Side-chain choices in a minibinder for cofilin

How can a small protein cover exposed hydrophobic side chains while accommodating the positive charges beside them? That is the problem posed by this site on cofilin, an actin-binding protein, from Lingula unguis. The binder has 64 residues and four helices.

Target sequence: MSSGVKVLEECLTAYNDIKKNKKYVYVIFKIVDHNGKALSAISVDRTSCSTGQKDQDEQGKAYQEFLDYLRDTEEKRECCYALFDYGYTQENSTWKNSVIFFSWNPENAIIKQKMLYTASVKDFVAKLEGIGKTIQANSMDDVAESTVKAKCLKSSRAT

Starting binder: GPSDLSPRQVAFMRRFWRDVLENGEANEEGDRYYERLFVDELGEELWEDFMENFPEYRRYLFLQ

Folding the sequences together gives this model.
Amino acid sequence: MSSGVKVLEECLTAYNDIKKNKKYVYVIFKIVDHNGKALSAISVDRTSCSTGQKDQDEQGKAYQEFLDYLRDTEEKRECCYALFDYGYTQENSTWKNSVIFFSWNPENAIIKQKMLYTASVKDFVAKLEGIGKTIQANSMDDVAESTVKAKCLKSSRAT
Amino acid sequence: GPSDLSPRQVAFMRRFWRDVLENGEANEEGDRYYERLFVDELGEELWEDFMENFPEYRRYLFLQ
């Protein structure tokens, strides 16, 4: 049984833009009322201004921007979904990018928000073909860059 | 850890999820109403676990 929340075509377009065309560093999605009806939909809320990371410093700035957005949503007691095209240096000294999906559900979020996003995430991720890493996060510690990087490195080692 | 709810508690949890999704208000009034409804049935201790470990409770959303 699904939540009844639709995935707008713009979400799939944004996914392709970040994954294939490297148009954005990150994309934020929110569930909103569509067309003024009772039916809710996942829509694109924000795209990054940057068109891609060129080095670790530029990524650090973009990742901090992303964290500032998540902190703002936490202060508003709201949830969101996100994609971040995360680059890191592997143990063999090669650079790798991985598009990471985040389900951001702060502990203080409004109960209806928590439930709606939790009920909708599985169907949404299923439409993001080829997505490799998903992270369920409830606090700023869960999304700290060091934490996320460690998860990426651990995945590579575990092959 | 895993919370092995009784069959009656599982039935409540399923109704609770459905009620919030279908009828809940996304505001402080909605929060107070559903917190009280949950606590009255299942108690404050389980409520705190529910809020802190929310993703683990998704499994009760689609049990049947």

Nothing here is measured in a laboratory: the structures are computed, and each effect is judged from the predicted interface. Every mutant is made from, and compared with, the best design so far, called the parent. The parent changes only where stated, and all mutations are in the binder.

1. Problem: What does A26I do in the loop after helix 1? Solution: Predicted affinity is lower. Ala26 rests against target Lys112, whereas the mutant has no reliably modelled position on cofilin. A larger, branched side chain may crowd this loop.

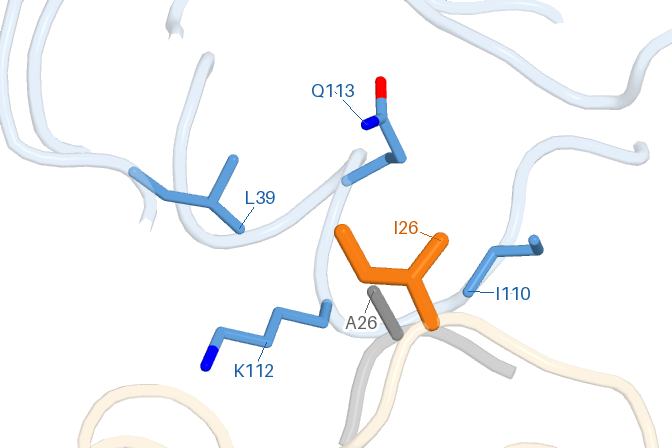
A26I near target Leu39, Ile110, Lys112 and Gln113, with the old side chain gray, the new one orange and target residues blue. These views use one predicted model apiece and draw its polar contacts as dashes; the discussion ignores those that don't recur across predictions.

2. Problem: How does G24Q, in the same loop, fare? Solution: It is predicted to be deleterious. The Gly24 backbone hydrogen-bonds to target Lys112, and with glutamine the binding arrangement becomes uncertain. Glycine may permit a turn that other residues strain.

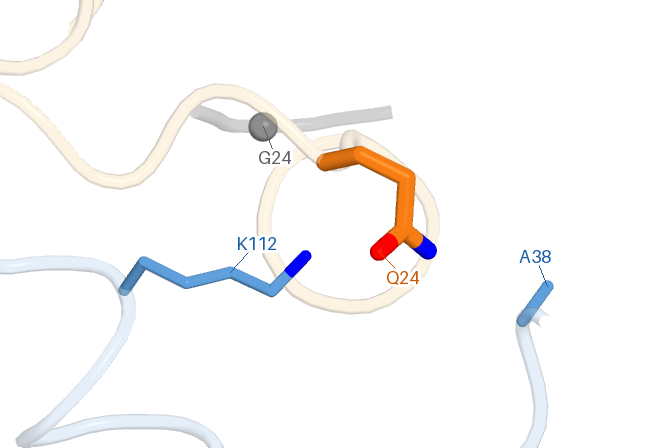
G24Q laid onto the parent's pose, beside target Ala38 and Lys112.

3. Problem: What follows from M51I+F62R, in helices 3 and 4? Solution: The pair is predicted to be neutral. Met51 contacts target Ile111 and Lys114, but Ile51 only grazes the lysine. Arg62 gives up phenylalanine's contact with target Met1 and sits near the like charge of target Lys122. New contacts from binder Arg58 may offset these costs.

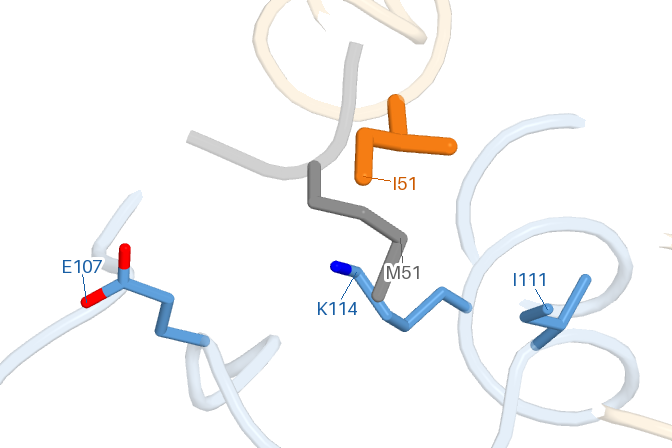
M51I with target Glu107, Ile111 and Lys114.

4. Problem: What is the effect of V20A+L61H, in helices 1 and 4? Solution: Predicted affinity is far lower. In the parent, Val20 lies against target Lys112 and Met115, and Leu61 against target Ala119. The mutant cannot be placed with confidence. Lost hydrophobic cover is a plausible cause, though neither mutation is tested alone.

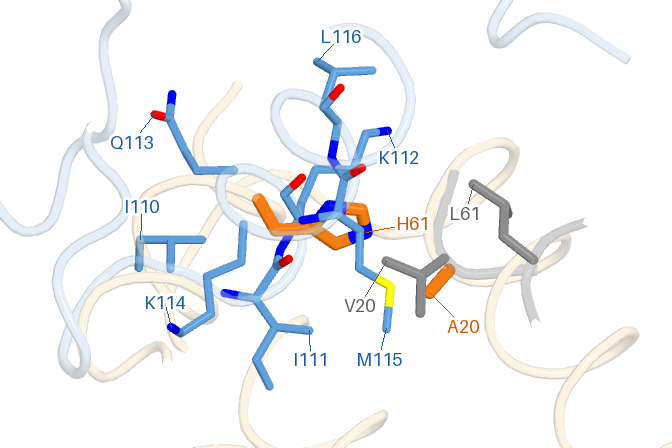
V20A+L61H on the parent's pose, along target residues Ile110 to Leu116.

5. Problem: How does D31L+E52Y, in helices 2 and 3, compare? Solution: It is predicted to be strongly deleterious, and no dependable complex emerges. Asp31 forms a salt bridge with target Arg77, contacts target Ile110 and Ile111, and hydrogen-bonds to the latter's backbone. Leucine can make neither polar interaction. Glu52 only brushes target Glu107, making position 31 the likelier cause.

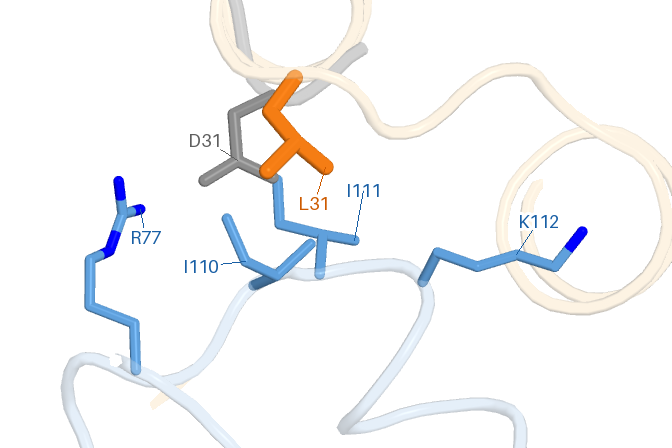
D31L on the parent's pose, with target Arg77, Ile110, Ile111 and Lys112.

6. Problem: What happens with F16E+E25A, in helix 1 and the following loop? Solution: Predicted affinity is about unchanged. Glu16 loses phenylalanine's contact with target Met115, but binder Phe38 now meets that methionine and may compensate. Position 25 stays at the fringe of target Lys112.

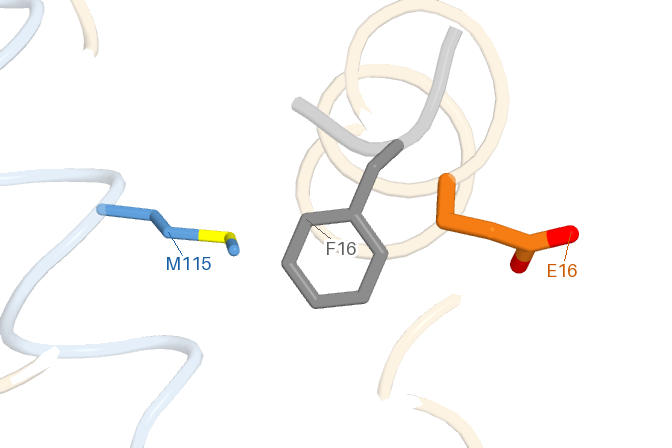
F16E beside target Met115.

7. Problem: What does E25Q+D31I do in the loop and helix 2? Solution: Predicted affinity is much lower, and the binder's placement is uncertain. Glu25 has little target contact to lose. Isoleucine, however, lacks the carboxylate that links Asp31 to target Arg77 and the Ile111 backbone, which probably matters more.

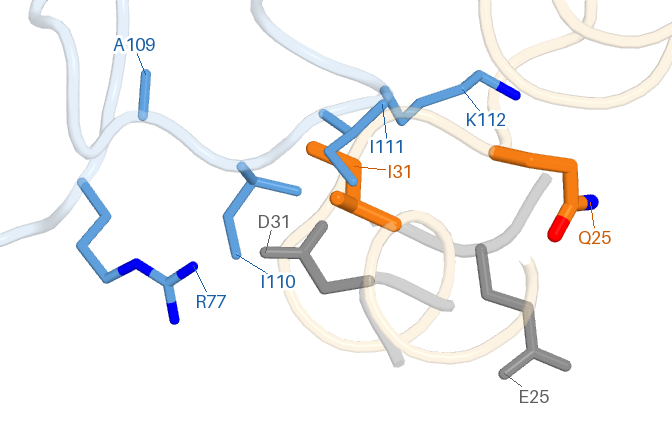
E25Q+D31I on the parent's pose, near target Arg77 and Ala109 to Lys112.

8. Problem: How does R58Y, in helix 4, fare? Solution: Predicted affinity is far higher, and this mutant becomes the parent. Arg58 contacts only target Thr118. Tyr58 lies against target Thr118 and Ala119 and hydrogen-bonds to the backbones of target Met1 and Ala119. Binder Trp17 gains a hydrogen bond to the target Met115 backbone, while binder Arg18 and Leu21 reach target Met1. A rigid ring tipped with a hydroxyl seems well suited to small residues with accessible backbone.

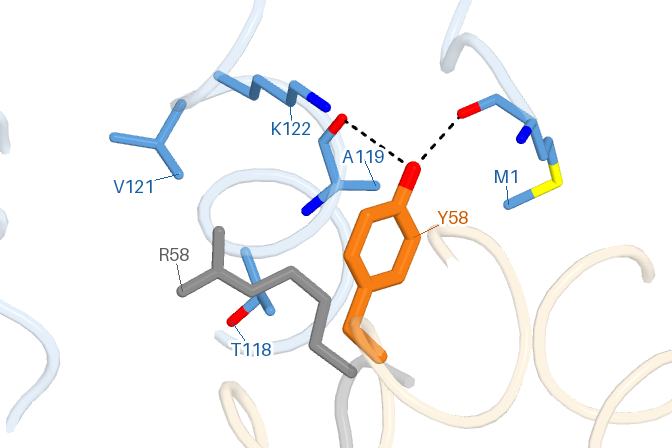
R58Y among target Met1, Thr118, Ala119, Val121 and Lys122.

9. Problem: What follows from R18I+F62Y, in helices 1 and 4? Solution: The pair is predicted to be strongly deleterious. Tyr62 still contacts target Met1, but Ile18 hardly reaches it. Binder Leu21 loses target Met1 and Ser3, and binder Trp17 loses its hydrogen bond. The hold on cofilin's N-terminus may loosen, though the two mutations cannot be separated.

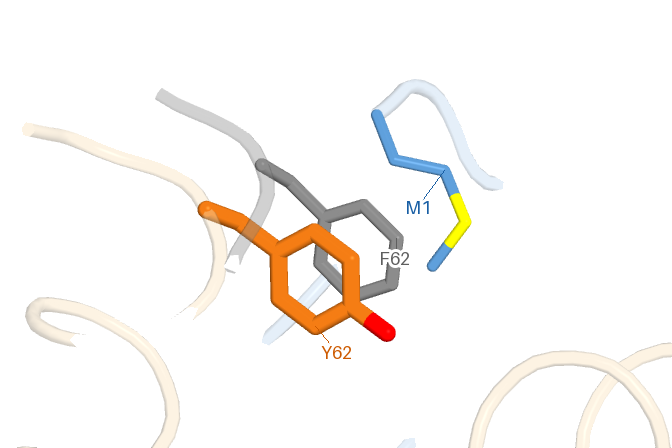
F62Y beside target Met1.

10. Problem: What is the effect of E25W+E35Y, in the loop and helix 2? Solution: It is predicted to be neutral. Trp25, like the glutamate, only skims target Lys112. Glu35 is marginal to target Ile111, and Tyr35 finds no lasting partner. Large rings apparently add little at these peripheral positions.

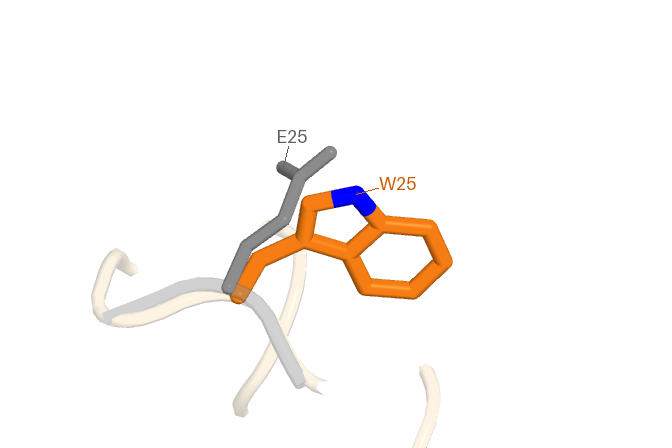
E25W, with no target residue close enough to draw.

11. Problem: How does L21E+F54Y, in helices 1 and 4, compare? Solution: Predicted affinity is higher, and both mutations are carried forward. Glu21 keeps the backbone hydrogen bond to target Lys112 and contacts with target Ser3 and Leu116, but loses target Met1 and Met115. Tyr54 adds target Thr118 to phenylalanine's partners, target Lys114 and Met115. Negative charge may suit this lysine-rich surface, although Glu21 forms no salt bridge and neither mutation can take sole credit.

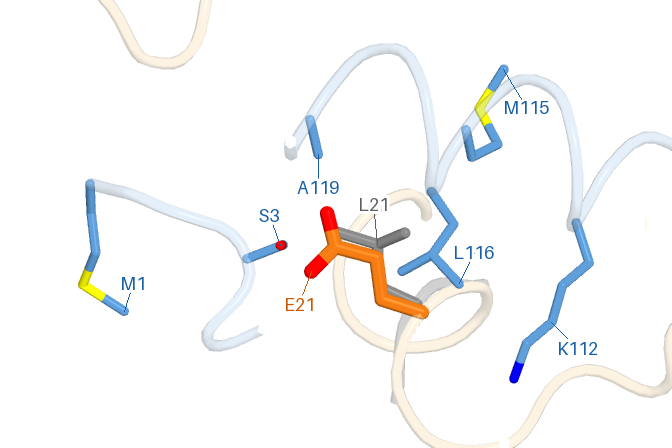
L21E with target Met1, Ser3, Lys112, Met115, Leu116 and Ala119.

12. Problem: What happens with W17H+E25Y, in helix 1 and the loop? Solution: Predicted affinity is far lower. Trp17 spans target Met115 and Thr118 and hydrogen-bonds to the methionine's backbone, while the smaller His17 keeps only the methionine packing. Binder Asp31 and Trp47 also stop packing against target Ile111. Tyr25 remains peripheral, so losing tryptophan is the more probable cause.

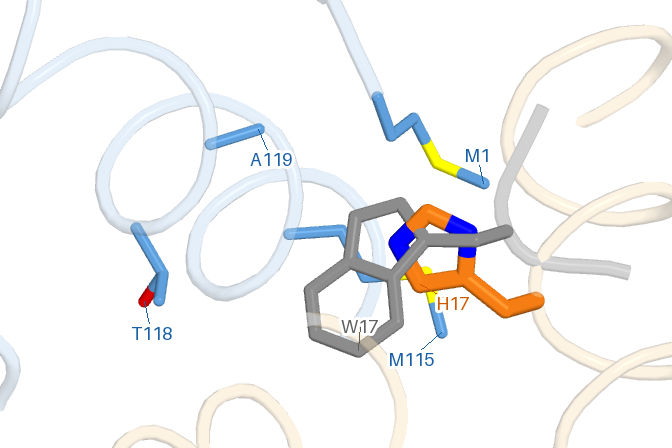
W17H near target Met1, Met115, Thr118 and Ala119.

13. Problem: What does Y54L do in helix 4? Solution: It is predicted to be beneficial and gives the new parent. Leu54 meets the same target residues as tyrosine: Lys114, Met115 and Thr118. Binder Phe16, Met51 and Pro55 gain contacts with target Met115, Ile111 and Thr118, respectively. The smaller side chain may let its neighbors settle closer.

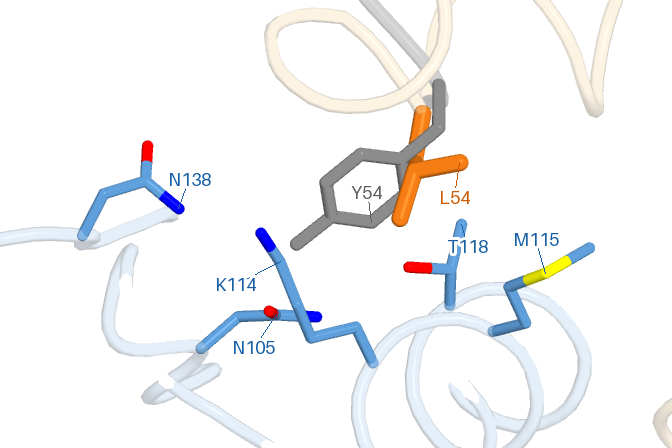
Y54L among target Asn105, Lys114, Met115, Thr118 and Asn138.

14. Problem: How does D31P, in helix 2, fare? Solution: Predicted affinity is much lower, with no trustworthy bound arrangement. Proline removes the carboxylate that engages target Arg77 and the Ile111 backbone, and it may also distort the helix.

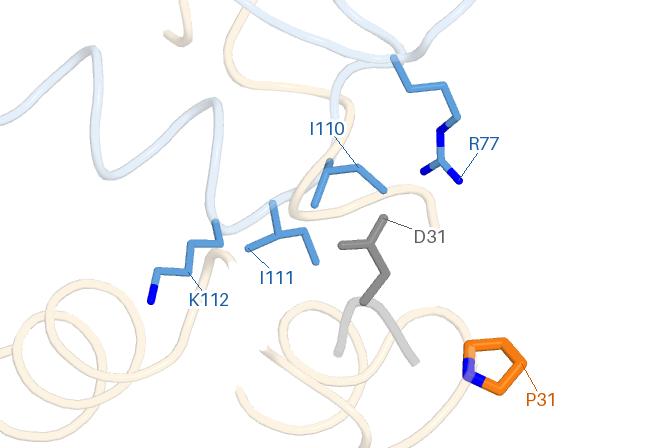
D31P on the parent's pose, with target Arg77, Ile110, Ile111 and Lys112.

15. Problem: What is the effect of L54E, in helix 4? Solution: It is predicted to be deleterious. Glu54 keeps leucine's partners and adds a salt bridge to target Lys114 and a hydrogen bond to target Asn105. However, binder Phe16 and Glu21 lose target Met115 and Ser3, respectively, and binder Glu52 nears the like charge of target Glu107. These shifts, plus the cost of stripping water from a carboxylate, may outweigh the new bonds.

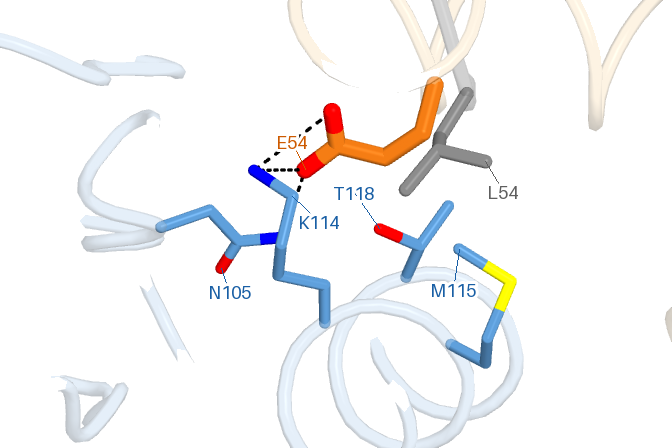
L54E with target Asn105, Lys114, Met115 and Thr118.

16. Problem: What follows from D31Y, in helix 2? Solution: Predicted affinity is far lower. Tyr31 still lies against target Ile110 and Ile111, but the salt bridge and backbone hydrogen bond disappear, as does the hydrogen bond from binder Trp17. Other binder residues gather on target Ile111, which suggests that extra packing cannot replace aspartate's polar interactions.

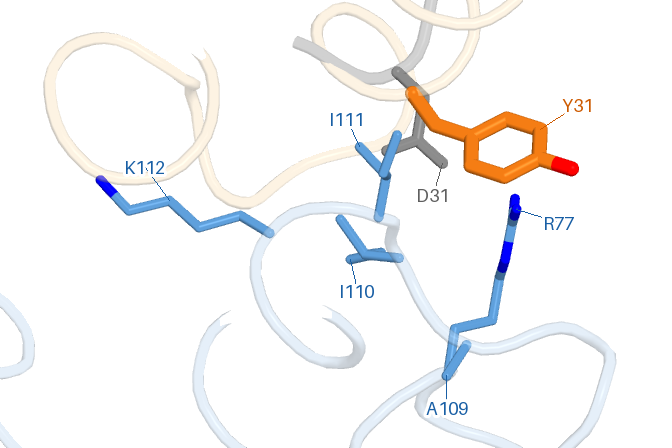
D31Y near target Arg77 and Ala109 to Lys112.

17. Problem: How does E21L+N27D, in helix 1 and the loop, compare? Solution: The pair is predicted to be strongly deleterious. Leu21 trades target Ser3 for target Met115 and Leu116, while position 27 still only grazes target Ile110. Binder Leu54 and Tyr58 lose their packing against target Thr118 and Ala119, respectively. The result fits a preference for Glu21, as in mutant 11, but Asp27 may contribute, and the contacts do not clearly explain so large a drop.

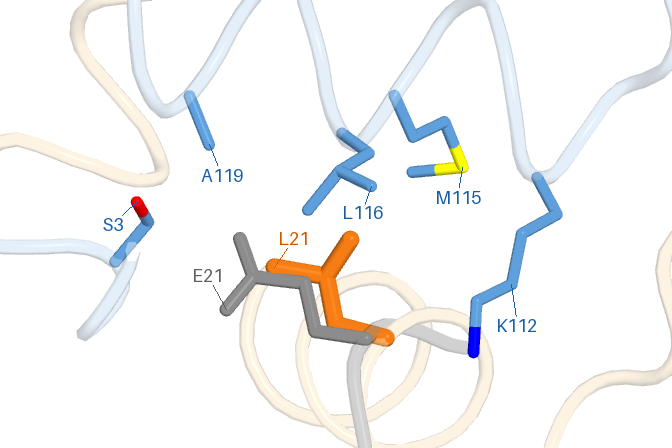
E21L with target Ser3, Lys112, Met115, Leu116 and Ala119.

The best design overall is mutant 13. It carries L21E+F54L+R58Y relative to the starting binder, and its predicted affinity is far higher, with a confidently modelled interface.

Final binder: GPSDLSPRQVAFMRRFWRDVEENGEANEEGDRYYERLFVDELGEELWEDFMENLPEYYRYLFLQ

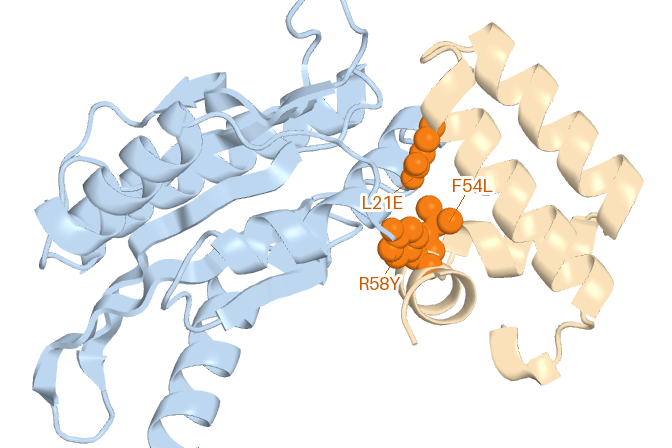
The final complex, with cofilin pale blue, the binder pale orange and the side chains of L21E+F54L+R58Y as orange spheres.

What does this target want? The predictions favor hydrophobic cover over target Ile111, Met115 and Thr118, supplied by binder Trp17, Val20 and Leu54 with help from helix 3. They also favor precise polar contacts on either side: binder Asp31 for target Arg77 and the Ile111 backbone, and binder Tyr58 for the target Met1 backbone, with its ring against target Thr118 and Ala119. Near target Lys112, they favor the small binder residues Gly24 and Ala26, and probably Glu21, although the evidence for positions 17, 20 and 21 comes only from paired mutations.

Binder positions 25 and 35 appear tolerant. The predictions argue against replacing Asp31 with a hydrophobic or aromatic residue, enlarging positions 24 or 26, shrinking positions 17 or 20, and putting glutamate at position 54, even when it gains a salt bridge.